Side-chain changes in a minibinder against (S)-2-haloacid dehalogenase 4A

The surface this binder covers on (S)-2-haloacid dehalogenase 4A, from Bacillota, has two main parts: a helix rich in polar and charged side chains, and neighboring loops that display aromatic and aliphatic ones. The 76-residue minibinder meets it with two helices and the loop between them. All structures and binding effects described here come from computation, with nothing measured at the bench.

Target sequence: MILTFDCYGTLLDTSSINECISNICYENNVNSQLAINAFFSYEDRLMYSDEIIPYEKLIRKNLQFMDMDLDTGDLFLSNYKAILQTYYDLKPFPEVTSVLEDLKKAGHSLYLMSNSSSQIMQYNLQTLNKDFDDVFTADDTGCYKPQLEFFSFVQRKLNLNNNNHLHIAKGFWWDIVPCAKIGWKKIWINRNRINGLKEYQPYKEFNDLRALPTYLKTIQSIEDKNIQDHHQKPE

Starting binder sequence: MIDLSGFRTRDEIADFLEDEAYRLFREDLQNFEGKFKYKELAYRLYRGGLSDEEFQAIVREMVEVVERMQRELAAR

Each variant is compared with the parent sequence, meaning the best design up to that point.

The first variant has valine in place of Tyr22, on the binder's first helix, and predicted binding is essentially unchanged. The tyrosine lies against target Asn37, Phe40 and Ser41 and hydrogen-bonds to Asp44, whereas valine reaches only Asn37. The contacts do not explain why losing so much costs so little. Tyrosine stays.

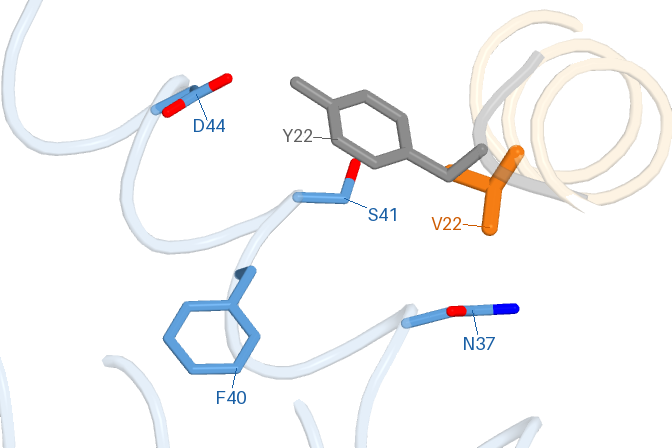
Valine in place of Tyr22 beside target Asn37, Phe40, Ser41 and Asp44, with the old side chain gray, the new one orange and target residues blue. Here and below, any dashes link polar atoms that lie close in one sampled model; some don't hold up in repeat predictions, and the text doesn't count them.

Phenylalanine in place of Tyr22, together with glycine in place of Arg23, is computed to be about neutral. Lacking the hydroxyl, the ring loses its bond to target Asp44 and rests on Asn37, Ala38 and Ser41. Binder Arg23 only grazes target Asn37, so glycine has little contact to forfeit. The hydroxyl appears dispensable in this setting, but neither change is kept.

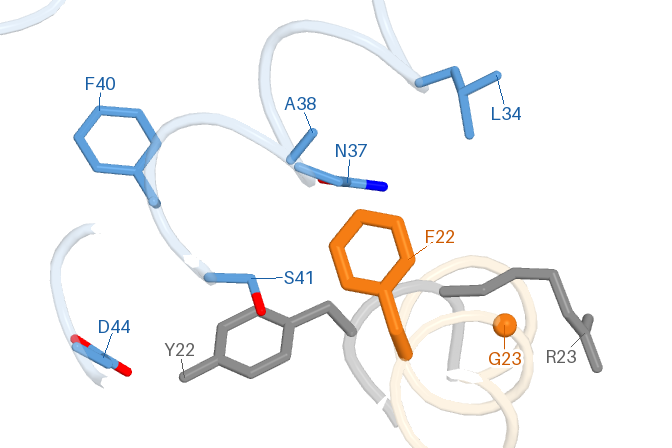
Phenylalanine in place of Tyr22 and glycine in place of Arg23, near target Asn37, Ala38, Ser41 and Asp44.

With arginine in place of both Asp19 and Tyr46, predicted binding is weaker. Binder Asp19, on the first helix, sits near the like charge of target Asp69, while Tyr46, on the second, leans on target Arg45 and Tyr48. The variant cannot be placed reliably on the target, so there are no new contacts to inspect, and this pair alone cannot apportion the loss. Both changes are dropped.

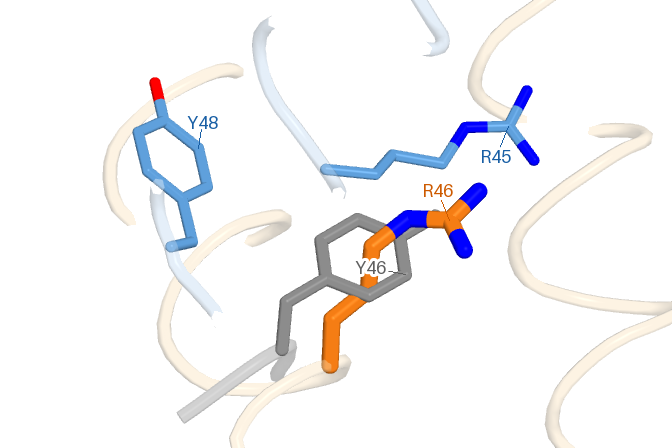
Arginine in place of Tyr46, overlaid on the parent's pose beside target Arg45 and Tyr48.

Leucine in place of Phe32, early in the second helix, gives a large predicted gain. The phenylalanine contacts target Phe172, Ile194, Gly196 and Leu197, and leucine keeps only Ile194 and Leu197. Elsewhere, binder Arg26 gains a hydrogen bond to target Gln33, while binder Tyr43 loses contact with target Pro146 and Trp173. A smaller, more flexible hydrophobic side chain may let the binder settle more comfortably against these loops. This variant becomes the parent sequence.

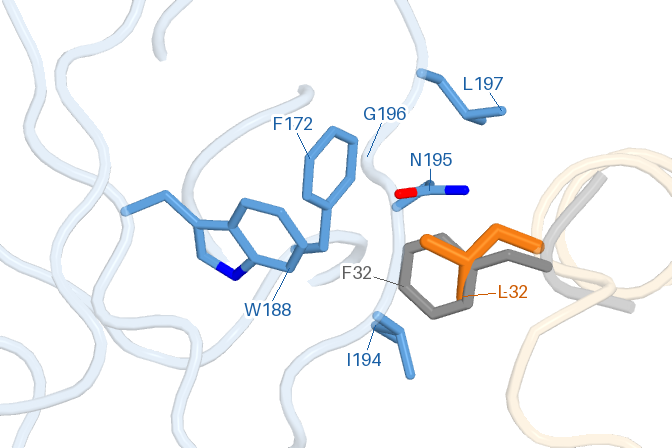
Leucine in place of Phe32 among target Phe172, Trp188, Ile194, Gly196 and Leu197.

Asparagine in place of Tyr22 is computed to be strongly unfavorable. A hydrogen bond to target Ser41 replaces the ring's packing and its bond to Asp44. Binder Asp15 also loses a hydrogen bond and Glu18 some packing, although binder Glu40 gains a salt bridge to target Lys181. Since valine is tolerated, polarity may matter more than size, though that comparison involves a different parent. The change is not kept.

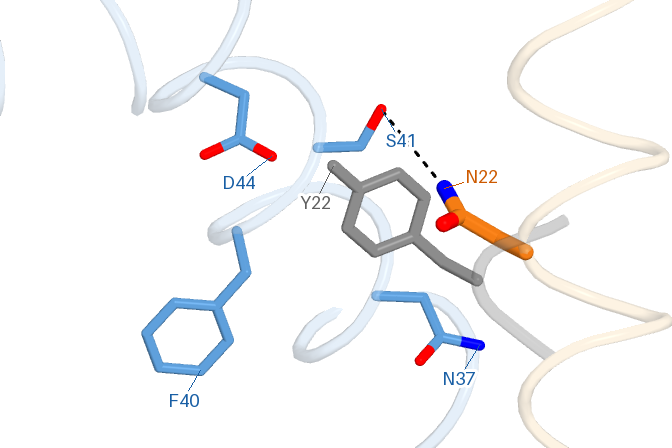
Asparagine in place of Tyr22, facing target Asn37, Phe40, Ser41 and Asp44.

The next variant carries threonine in place of Asp15 and arginine in place of Glu33, and predicted binding is improved. On the first helix, Asp15 bonds to target Tyr42 and pairs with Arg45, but also lies near the negative Asp69. Neutral threonine hydrogen-bonds to Arg45 without that repulsion. On the second helix, Glu33 hardly reaches target Leu197, whereas arginine lies against it and forms a salt bridge with Glu199. Both changes make electrostatic sense, but their shares cannot be separated. They are carried forward together.

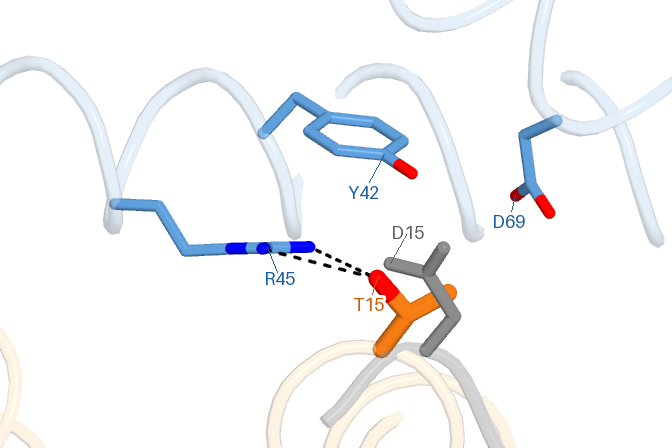
Threonine in place of Asp15, with target Tyr42, Arg45 and Asp69.

Leucine in place of Glu18, on the first helix, is expected to hurt. Glutamate lies along target Arg45 and hydrogen-bonds to Ser41. Leucine touches both but cannot make that bond, which suggests that this polar spot prefers a polar partner. A new salt bridge from binder Asp11 to target Arg45 does not make up the difference, and Glu18 stays.

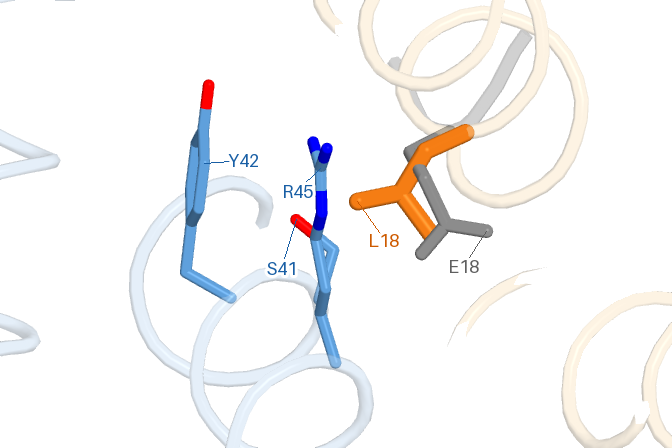
Leucine in place of Glu18, next to target Ser41, Tyr42 and Arg45.

Putting leucine in place of Gln30, in the binder's connecting loop, brings a large predicted loss. Glutamine rests against target Ile194 and Asn195 and hydrogen-bonds to the backbone of the latter. No dependable binding arrangement emerges for the variant. The amide plausibly pins the two loops together in a way a hydrocarbon cannot, and it is retained.

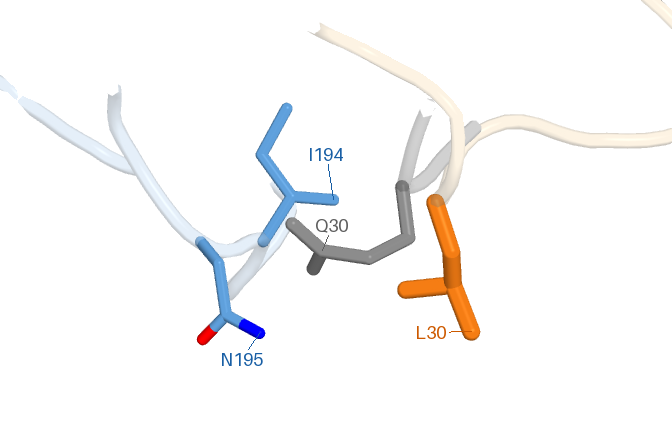
Leucine in place of Gln30, by target Ile194 and Asn195.

With leucine in place of Tyr22, predicted binding is reduced. Leucine still touches target Asn37 and Ser41 but gives up Phe40 and the bond to Asp44. Valine loses even more without penalty in the starting sequence, so lost contacts alone are no explanation; side-chain shape or the changed parent may matter. The parent sequence stands.

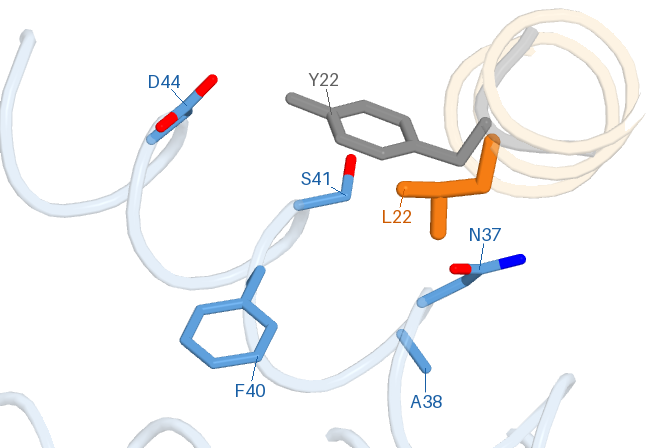
Leucine in place of Tyr22, alongside target Asn37, Phe40, Ser41 and Asp44.

Arginine in place of Phe36, combined with glutamine in place of Lys39, makes predicted binding much weaker. Both sit on the second helix, where Phe36 contacts target Phe172, Trp173, Val177 and Leu197, and Lys39 lies on target Trp173 and pairs with Asp44. The modelled complex is too uncertain to read. Bringing a charge to a hydrophobic patch and removing a salt bridge could each be costly, and neither change is adopted.

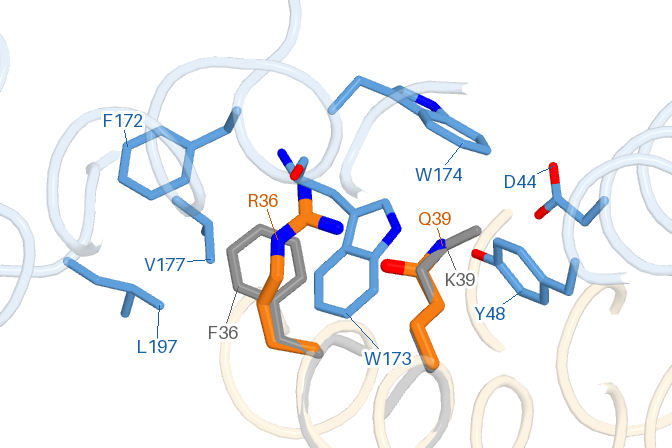
Arginine in place of Phe36 and glutamine in place of Lys39, overlaid on the parent's pose near target Asp44, Phe172, Trp173, Val177 and Leu197.

Arginine in place of Tyr46, this time alone, is computed to be highly unfavorable. The tyrosine packs against target Arg45 and Tyr48, and the variant again has no trustworthy placement. A likely reason is that it removes an aromatic surface while setting a positive charge beside Arg45. This change could therefore account for the earlier loss when it was paired with arginine at binder position 19. Tyr46 remains.

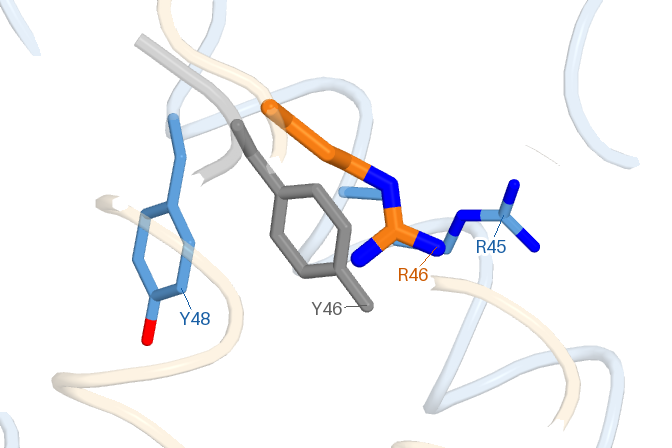
Arginine in place of Tyr46 as a single change, superimposed on the parent's pose with target Arg45 and Tyr48.

With valine in place of Phe36, predicted binding is much stronger. Valine gives up target Phe172, Trp173 and Val177, keeps Leu197 and picks up Tyr200. Meanwhile binder Leu32 reaches target Phe172, binder Gln30 adds a hydrogen bond to the backbone of target Arg193, and binder Glu18 gains a salt bridge with target Arg45. These scattered gains suggest that the bulky ring hinders the fit of the wider interface. This variant is the new parent sequence.

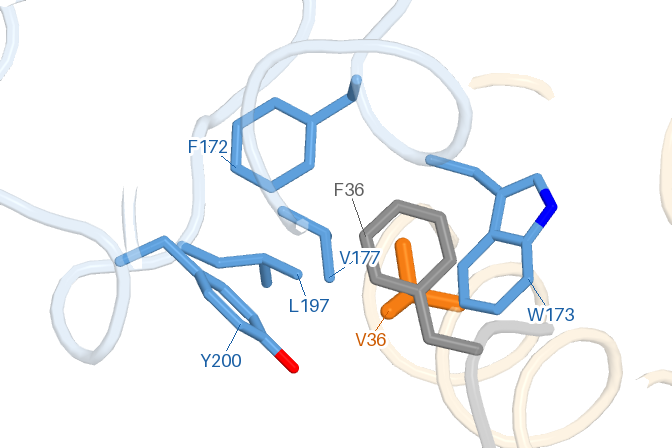
Valine in place of Phe36 amid target Phe172, Trp173, Val177, Leu197 and Tyr200.

Serine in place of Thr15 leaves predicted binding about the same. Threonine hydrogen-bonds to target Arg45, while serine only brushes Tyr42 and Arg45, so that bond seems to contribute little. Threonine is kept.

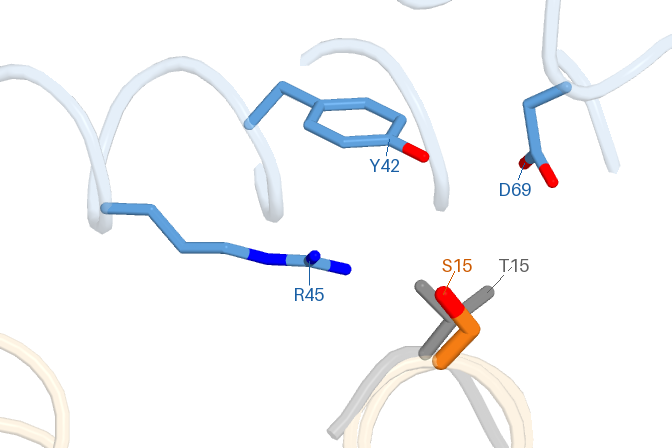
Serine in place of Thr15, near target Tyr42, Arg45 and Asp69.

Proline in place of Arg47, toward the end of the second helix, is expected to hurt badly. Arginine forms a salt bridge with target Asp50 and a hydrogen bond to the backbone of Tyr48. The variant's position on the target is unresolved, but proline can supply neither interaction and may also distort the helix. The change is set aside.

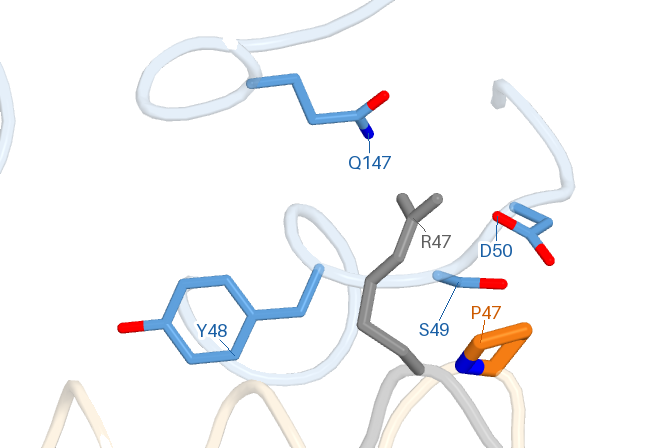
Proline in place of Arg47, overlaid on the parent's pose by target Tyr48, Ser49, Asp50 and Gln147.

Isoleucine in place of Arg33 produces no clear predicted gain or loss. It preserves the contact with target Leu197 and gives up the salt bridge to Glu199, implying that the charge pair is not essential here. Arginine stays in the parent sequence.

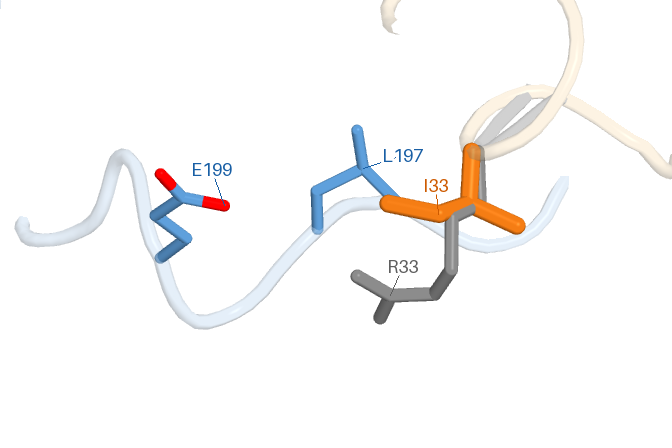
Isoleucine in place of Arg33, with target Leu197 and Glu199.

Alanine in place of Gln30, along with phenylalanine in place of Val36, sharply reduces predicted binding. Alanine makes no lasting contact, forfeiting target Ile194 and the backbone bonds to Arg193 and Asn195. Phenylalanine leaves target Tyr200 and returns to Phe172, Trp173 and Val177, while binder Leu32 loses target Trp188 and Gly196. Since this undoes a change already computed to be very favorable, alanine's own cost cannot be judged. Neither is carried forward.

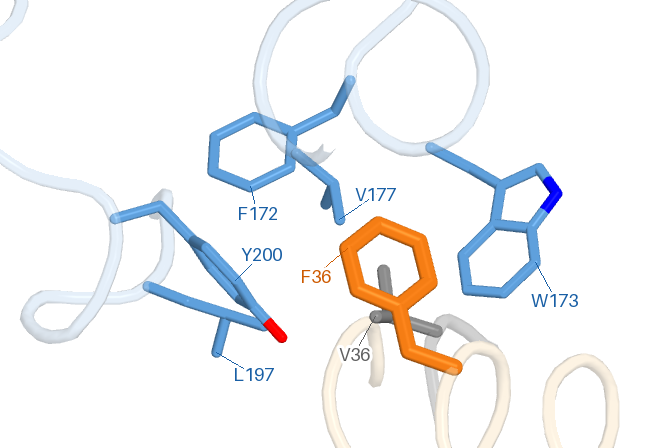
Phenylalanine in place of Val36 among target Phe172, Trp173, Val177, Leu197 and Tyr200.

The best design overall has threonine in place of Asp15, leucine in place of Phe32, arginine in place of Glu33 and valine in place of Phe36. Its predicted binding is far stronger than that of the starting sequence, and its interface is modelled with confidence.

Final binder sequence: MIDLSGFRTRDEIATFLEDEAYRLFREDLQNLRGKVKYKELAYRLYRGGLSDEEFQAIVREMVEVVERMQRELAAR

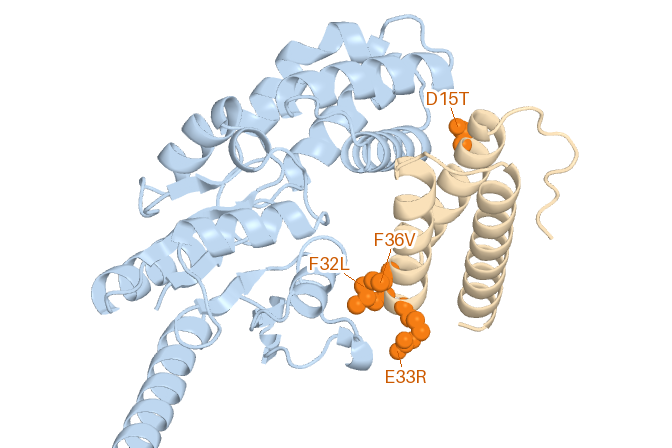
The whole final complex, with the target pale blue, the binder pale orange and side chains that differ from the start as orange spheres.

Against the target's hydrophobic patch around Phe172, Ile194 and Leu197, the predictions favor modest aliphatic side chains: leucine at binder position 32 and valine at 36, each much preferred to phenylalanine. They favor glutamine at 30, bonding to the target's loop backbone. Farther along the second helix, they favor tyrosine at 46 against target Arg45 and Tyr48, and arginine at 47 to pair with target Asp50. Binder Lys39, Glu40 and Tyr43 cover target Trp173 in the model, though none is tested alone.

Facing the target's polar helix, the predictions favor glutamate at binder position 18 and support keeping tyrosine at 22, where phenylalanine and valine are tolerated in the starting background. Positions 15 and 33 have some latitude, accepting serine and isoleucine respectively. The changes to avoid, on these computations, are leucine at 18, 22 or 30, asparagine at 22, arginine at 46, proline at 47, and arginine at 36 combined with glutamine at 39.